# Nanobody mutations against prephenate dehydrogenase

The target is prephenate dehydrogenase from Alteromonadaceae, possibly a single domain of it.

Target sequence: MNQVIDSLKQNLQLLYRKALDADARLDQLSAQGKGKFQQIFPAHAGFGTDNTRFSPYVAEVAEQVLQIEQAIDTPEPELIADTVKKMELLFSTLANFSASLKS

Starting nanobody, numbered sequentially: QVQLQESGGGLVQAGGSLRLSCAASGTTVSINVSGWYRQAPGKEREFVATILWDGSTDYADSVKGRFTISRDNAKNTVYLQMNSLKPEDTAVYYCAVGDIKKNGRVYWGQGTQVTVSS

Here is the predicted structure of the unmutated complex.
């Protein structure tokens, strides 16, 4: 369990770094008039927020990591699985976004 | 209303040290994610360091071993101890707090200038 929580925290720090960098780039594009931005994820992706920036989604995942860490008993397996799924979606989407900027 | 006030910047010789402070109000640093970013003239903002609610830290490779992020929960303040400063560290340094309970809003300070002369 501690190894899982430590891994989630390491990934969370990496996600914040990547998300804030991506959001800064989105802000630049918006200021240049070069974009009409939609929600990063559709509602069926399972996030409770909708936003045109990445960091609010990362913060939702951060709250889930905190819940896992603070569980009095063993954390619900479904919460851990949902957290991992959301992290994978964020990493994949951030990678695709970064790749689109280089083309 | 969240406010972040950075201080501690200035002019320093290469090899010297500075300690930056970020005093927060309207948000609580001990339960959120805090960090430092910097922006040099003509460059994009870059990551420097983060600290999580449990005290776990991460650093950019370029500052690892020279910079230390910390916080004082009683003062609601985040610090960046910068040692062995290089001219390449010259930038405006910004404190950031990601408030996980308020829809993930990230708050930024106004920045403090750090200038490292050779």
């Amino acid at each position: 369990m501690n190894q899982v929580i430590d891994s989630l925290k390491q990934n969370l720090q990496l996600l914040y770094r990547k998300a804030l960098d991506a959001d800064a780039r989105l802000d630049q594009l918006s200021a240049q008039g070069k974009g009409k931005f939609q929600q990063i994820f559709p509602a069926h992706a399972g996030f409770g927020t909708d936003n045109t920036r990445f960091s609010p989604y990362v913060a939702e995942v951060a709250e889930q990591v905190l819940q896992i860490e603070q569980a009095i008993d063993t954390p619900e397996p479904e919460l851990i699985a949902d957290t991992v799924k959301k992290m994978e979606l964020l990493f994949s989407t951030l990678a695709n976004f970064s790749a689109s900027l280089k083309s | 209303q969240v406010q972040l006030q950075e201080s501690g910047g200035g002019l320093v010789q290469a090899g010297g040290s500075l300690r930056l402070s970020c005093a927060a109000s309207g948000t609580t640093v001990s339960i959120n994610v805090s960090g430092w970013y910097r922006q040099a003239p003509g460059k994009e903002r870059e990551f420097v360091a983060t600290i999580l609610w449990d005290g776990s830290t991460d650093y950019a490779d370029s500052v690892k071993g020279r910079f230390t992020i910390s916080r004082d929960n009683a003062k609601n303040t985040v610090y960046l101890q910068m040692n062995s400063l290089k001219p390449e560290d010259t930038a405006v340094y910004y404190c950031a707090v990601g408030d996980i309970k308020k829809n993930g809003r990230v708050y930024w300070g106004q920045g403090t200038q750090v200038t490292v002369s050779s």

All structures and outcomes here come from computational prediction, not measurement.

## D54R

Problem: Before I order D54R, is it predicted to hurt binding?

Solution: Yes, severely. The nanobody's Asp54, in CDR2, forms a salt bridge with target Lys9, despite lying near target Glu69. Arginine leaves no reliable bound structure, probably because it turns attraction to Lys9 into repulsion. The starting design remains the parent, the best design so far.

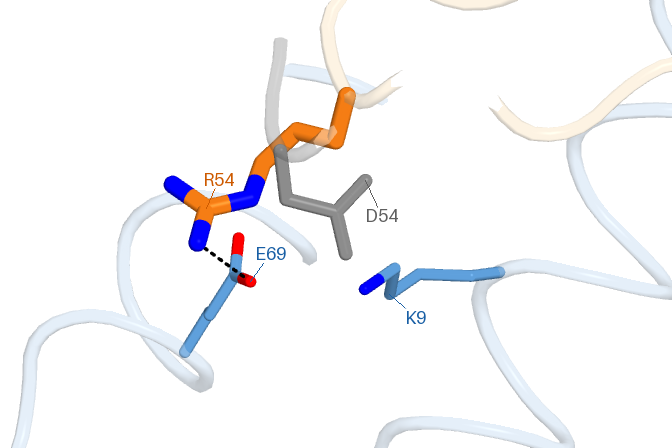
D54R near target Lys9 and Glu69, with the old side chain gray, the new one orange and target residues blue. Throughout, dashed lines are the polar contacts of just the one model drawn; a bond that most other predictions lack is treated as absent in the text.

## D58Y

Problem: Real talk, is D58Y bad news for predicted binding?

Solution: No, it improves. In CDR2, Asp58 rests against target Gln13, while tyrosine reaches both Gln10 and Gln13. The ring's broader surface seems to outweigh the Gln13 contacts lost by nanobody Leu52 and Ser56. This candidate becomes the parent.

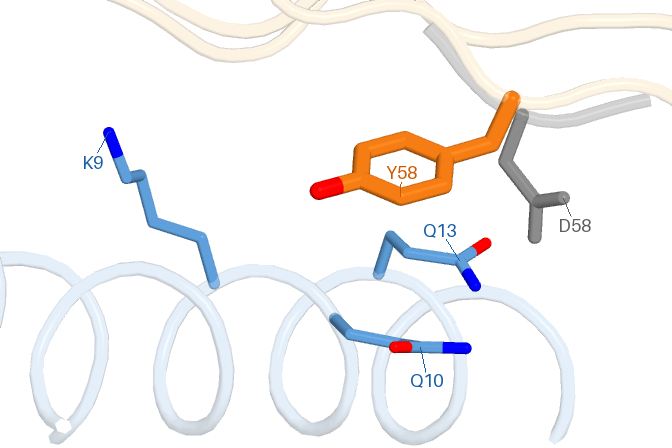
D58Y with target Lys9, Gln10 and Gln13.

## Y58E and G104I

Problem: Does modelled binding survive Y58E with G104I?

Solution: No, it collapses, with no dependable placement on the target. Glutamate removes the ring covering target Gln10 and Gln13. Isoleucine adds bulk in CDR3, where Gly104 skims target Ser55, Pro56 and Ala59. Either could be responsible, and neither is kept.

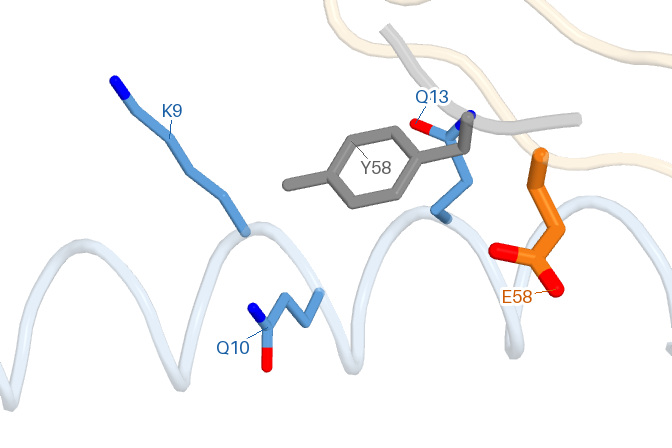
Y58E with target Lys9, Gln10 and Gln13.

## G98I and I100S

Problem: Before I order G98I with I100S, should I expect binding to suffer?

Solution: Yes, badly. In the parent's CDR3, Gly98 has no consistent target contact and Ile100 leans on target Ala62. The candidate has no trustworthy docked structure. Serine gives up hydrophobic surface and isoleucine may strain the loop, but their effects cannot be separated. The parent stays.

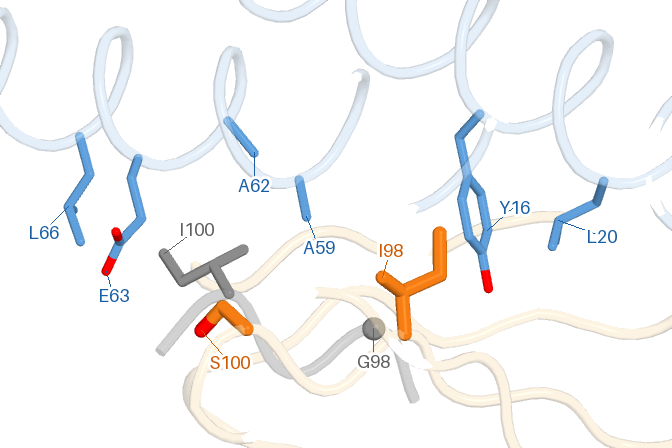
G98I and I100S with target Tyr16, Ala59 and Ala62.

## I100V

Problem: Is I100V bad news in the model?

Solution: Yes, predicted binding falls sharply and the complex becomes uncertain. Valine is only one carbon smaller than Ile100, which suggests that the fit against target Ala62 depends on the longer side chain. Ile100 stays.

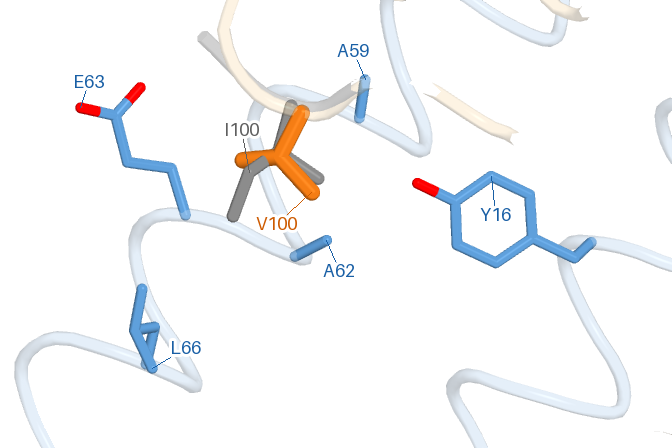
I100V with target Ala59, Ala62 and Glu63.

## Y58D and K101R

Problem: Does predicted binding come through Y58D with K101R intact?

Solution: No, it weakens greatly. Asp58 keeps target Gln13 but loses Gln10, although nanobody Leu52 and Ser56 regain their Gln13 contacts. In CDR3, Lys101 forms a salt bridge with target Glu63, whereas arginine, despite its matching charge, only grazes Leu66. Both losses may matter, and the pair is dropped.

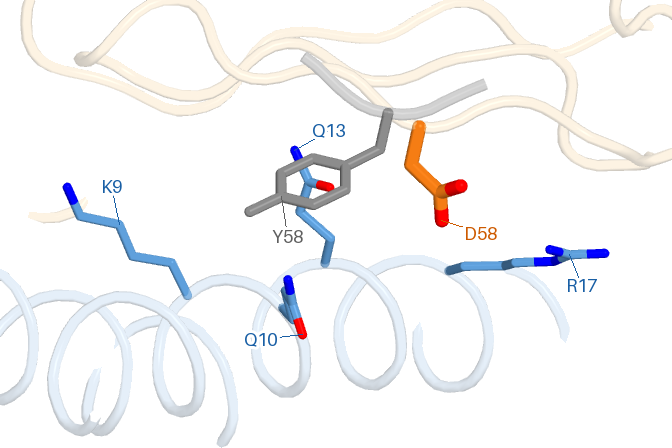
Y58D with target Gln10, Gln13 and Arg17.

## T28I and V33I

Problem: Before T28I and V33I go on the order sheet, are they predicted to hurt?

Solution: No, they help greatly. Both lie in CDR1. Position 28 has no lasting target contact before or after, while Ile33 sits against target Tyr16 as valine did. Nanobody Ile31 now meets target Leu66, and the Gly98 backbone hydrogen-bonds to Tyr16. Extra hydrophobic bulk may settle the loops, though neither mutation can take sole credit. Both enter the parent.

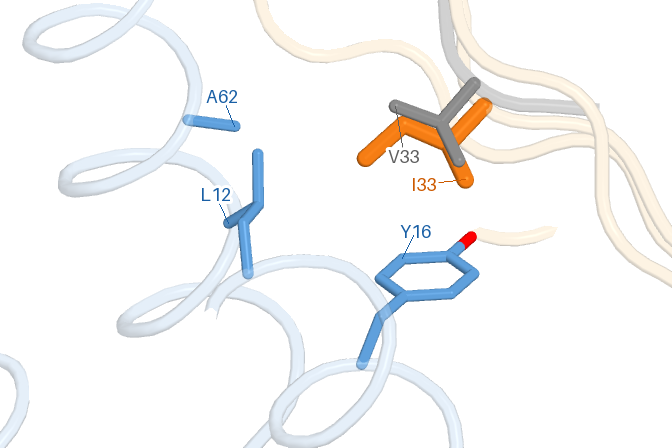
V33I with target Leu12, Tyr16 and Ala62.

## G98F

Problem: Real talk, does G98F spell trouble for predicted binding?

Solution: No, it is about neutral. Position 98 trades its backbone hydrogen bond to target Tyr16 for ring packing against Tyr16, Ser55, Val58 and Ala59. Nanobody Asn103 and Gly104 gain contacts with target Pro56 and Ser55, respectively, but Trp53 loses target Ala62. Gains and losses apparently cancel, so Gly98 stays.

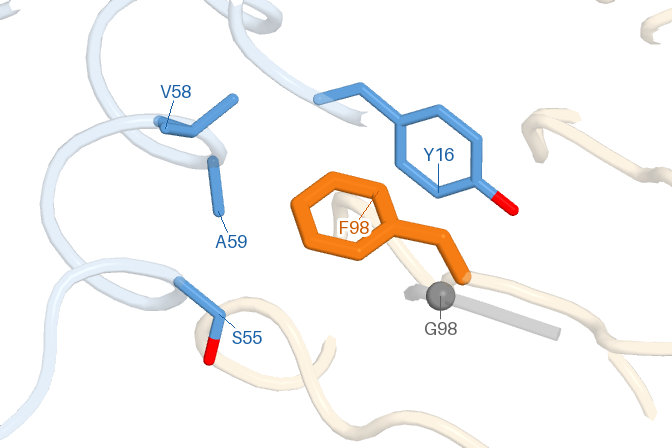
G98F with target Tyr16, Ser55, Val58 and Ala59.

## T50S and L52D

Problem: Does computed binding survive T50S with L52D?

Solution: No, it drops steeply, leaving no credible complex. In the parent's CDR2, Thr50 brushes target Gln13 and Leu52 lies against target Lys9. Aspartate might seem a good partner for lysine, but it sacrifices nonpolar packing and adds a charge near the nanobody's Asp54. The serine may also contribute, and both are discarded.

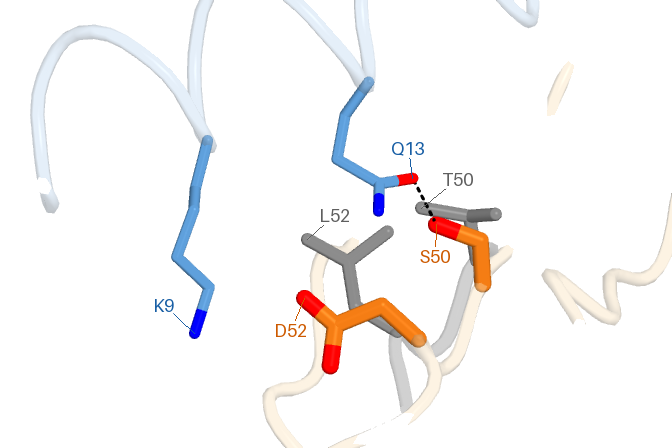
T50S and L52D with target Lys9 and Gln13.

## Y58W

Problem: Before I order Y58W, does the model say it hurts binding?

Solution: No, it is essentially neutral. Tryptophan keeps tyrosine's contacts with target Gln10 and Gln13, reaches Lys9 and hydrogen-bonds to Gln10. Nanobody Ile100 also picks up target Glu63. The added contacts bring no clear benefit, suggesting that either aromatic side chain suffices. Tyr58 stays.

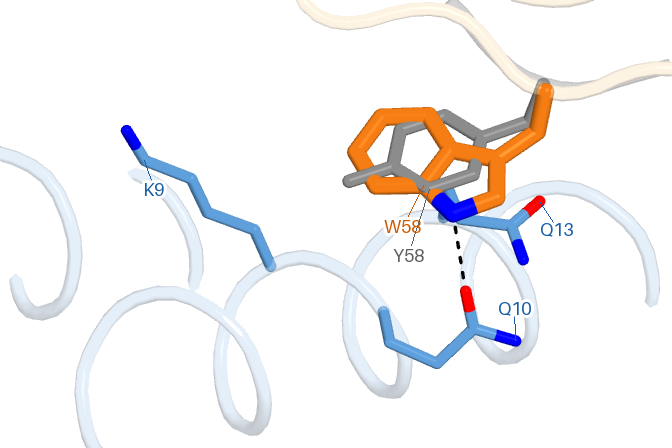
Y58W with target Lys9, Gln10 and Gln13.

## D54Y

Problem: Is D54Y bad news for modelled binding?

Solution: Yes, very bad. Tyrosine removes the negative charge near target Glu69 but cannot keep Asp54's salt bridge to target Lys9, and no convincing complex emerges. As with arginine, losing that bridge probably costs more than easing the repulsion gains. Asp54 stays.

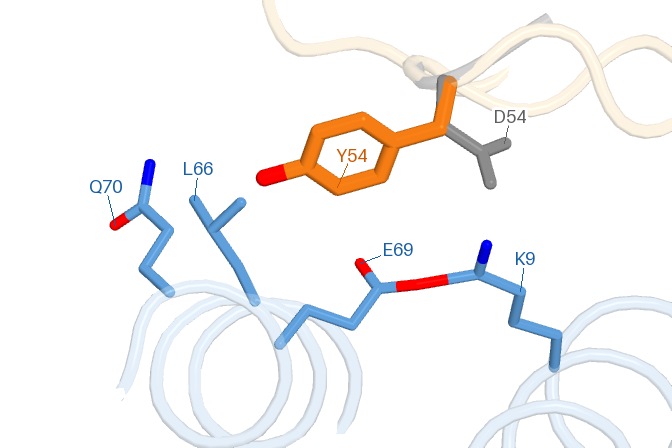
D54Y with target Lys9, Leu66 and Glu69.

## Y58R and D99I

Problem: Does predicted binding hold up under Y58R with D99I?

Solution: No, it weakens greatly. Arg58 retains target Gln13 but loses tyrosine's contact with Gln10. In CDR3, position 99 only skims target Ala59 as either aspartate or isoleucine. The missing ring is a plausible cause, though losing the charge at 99 could also matter. The parent stays.

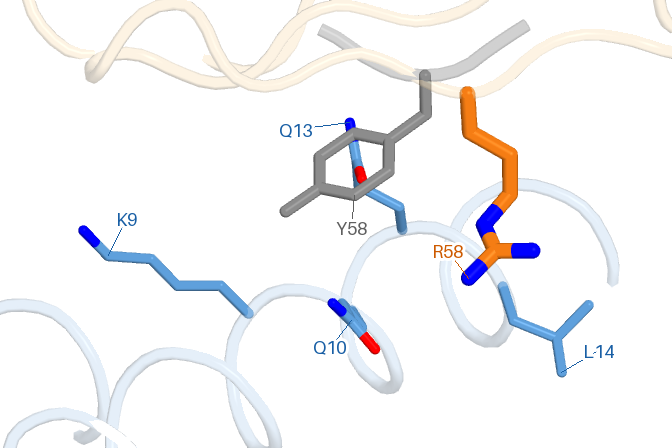
Y58R with target Lys9, Gln10 and Gln13.

## L52M and D54E

Problem: Before I order L52M with D54E, are they expected to hurt binding?

Solution: Yes, it suffers. Met52 leaves leucine's partner, target Lys9, for Leu12. Glu54 preserves the Lys9 salt bridge and remains near target Glu69. The complex persists, consistent with a need for an acid at 54, but either longer side chain may fit less well. Neither is kept.

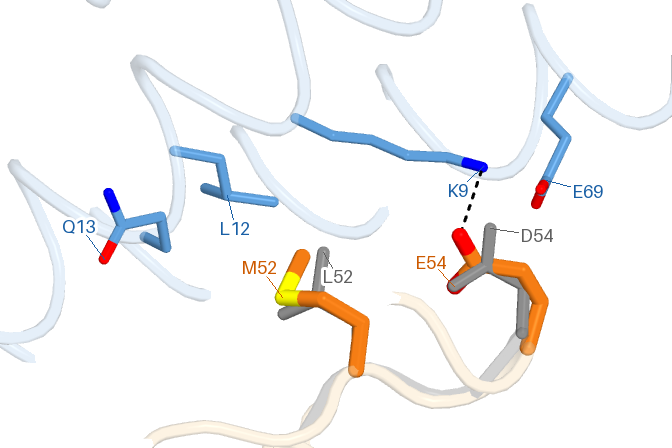
L52M and D54E with target Lys9, Leu12, Gln13 and Glu69.

## Y58D

Problem: Real talk, is Y58D alone bad news for predicted binding?

Solution: Yes, it weakens. Asp58 again holds target Gln13 without reaching Gln10. Nanobody Thr50 gains a hydrogen bond to Gln13, Leu52 packs against that glutamine, and Ile100 meets target Ala59, yet these do not compensate. This single mutation supports the value of the ring, and Tyr58 stays.

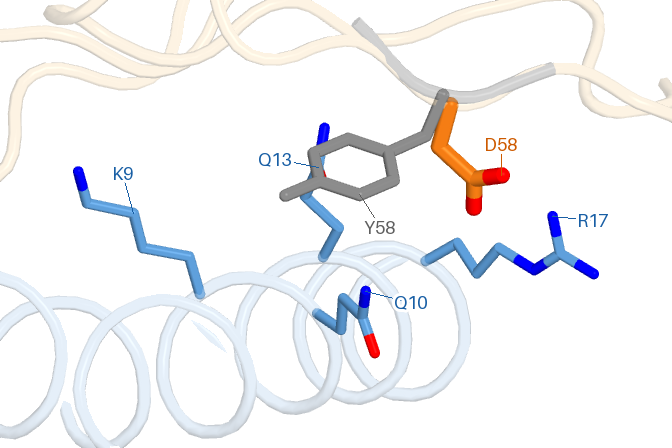
Y58D with target Gln10, Gln13 and Arg17.

## D99E

Problem: Does modelled binding survive D99E intact?

Solution: Yes, and it improves. Like aspartate, Glu99 makes only glancing contact with target Ala59. Nanobody Ile100 gains target Glu63, while Trp53 loses target Ala62. These contacts do not clearly explain the improvement, which may reflect a small shift in CDR3. This candidate becomes the parent.

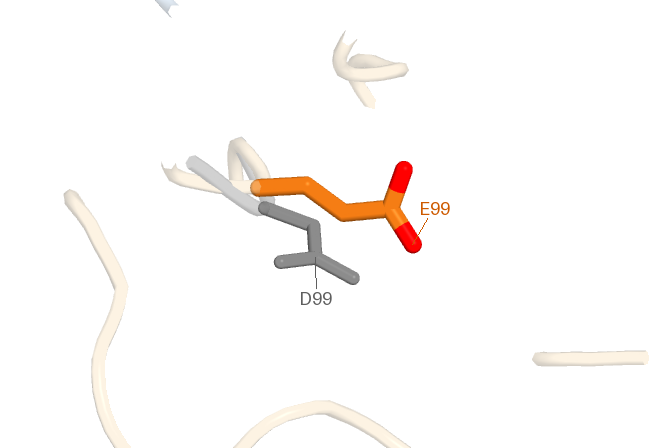
D99E, with no target residue close enough to be drawn.

## L52I and N103L

Problem: Before I order L52I with N103L, are they predicted to hurt?

Solution: Yes, binding suffers. Ile52 touches target Lys9 as leucine does. In CDR3, Leu103 still rests on target Thr49 but loses asparagine's hydrogen bonds with Thr49 and Asn51. Nanobody Lys101 also loses its backbone hydrogen bond with target Ala59, while Ile33 and Val106 gain target Leu12 and Tyr16, respectively. The lost hydrogen bonds may explain the decline, though L52I is not tested alone. The parent stays.

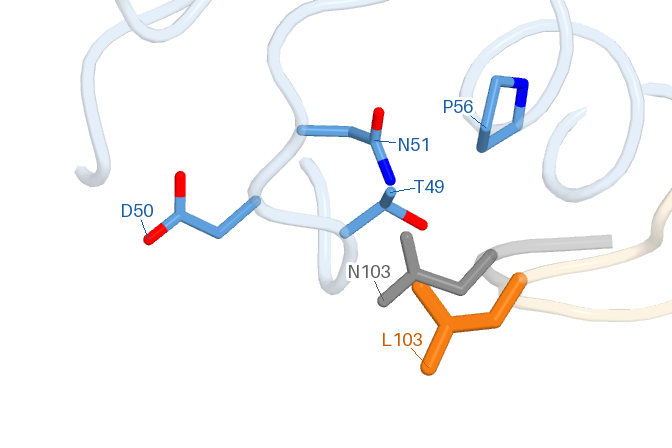
N103L with target Thr49, Asp50, Asn51 and Pro56.

## What this target wants

The best design carries T28I, V33I, D58Y and D99E. Its predicted binding is far better than the starting design's, and its interface is modelled with confidence.

Final sequence: QVQLQESGGGLVQAGGSLRLSCAASGTIVSINISGWYRQAPGKEREFVATILWDGSTYYADSVKGRFTISRDNAKNTVYLQMNSLKPEDTAVYYCAVGEIKKNGRVYWGQGTQVTVSS

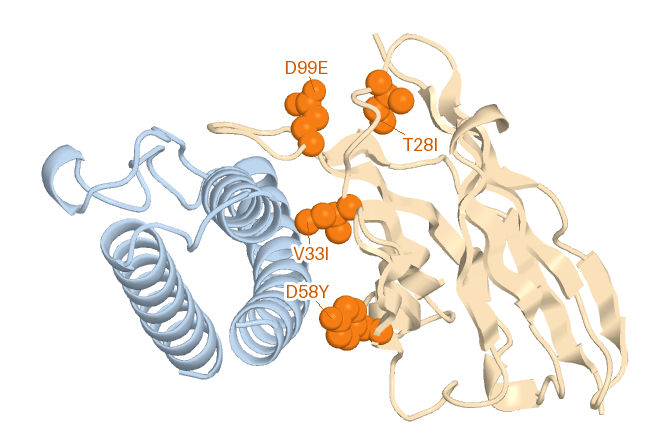
The final complex, with the target pale blue, the nanobody pale orange and side chains that differ from the start as orange spheres.

The predictions favor hydrophobic packing along the target's helices. Nanobody Ile31 meets target Leu66, Ile33 meets Tyr16, and Ile100 meets Ala62 and Glu63. Nanobody Tyr37, Val106 and Trp108 surround target Leu20, while Trp53 lies against Lys9, Leu12, Val65 and Leu66 and hydrogen-bonds to Glu69. Of these nanobody positions, only 33 and 100 are varied.

In CDR2, the predictions favor an aromatic side chain at 58 over target Gln10 and Gln13, with Leu52 and an acid at 54 against target Lys9. In CDR3, they prefer glutamate to aspartate at 99. They also support keeping Ile28 and Ile33 together and, more tentatively, a polar Asn103 beside target Thr49 and Asn51.

They argue against removing the negative charge at 54, shortening Ile100 or swapping the ring at 58 for a charged side chain. Larger rings at 58 or 98 add contacts without a clear predicted gain.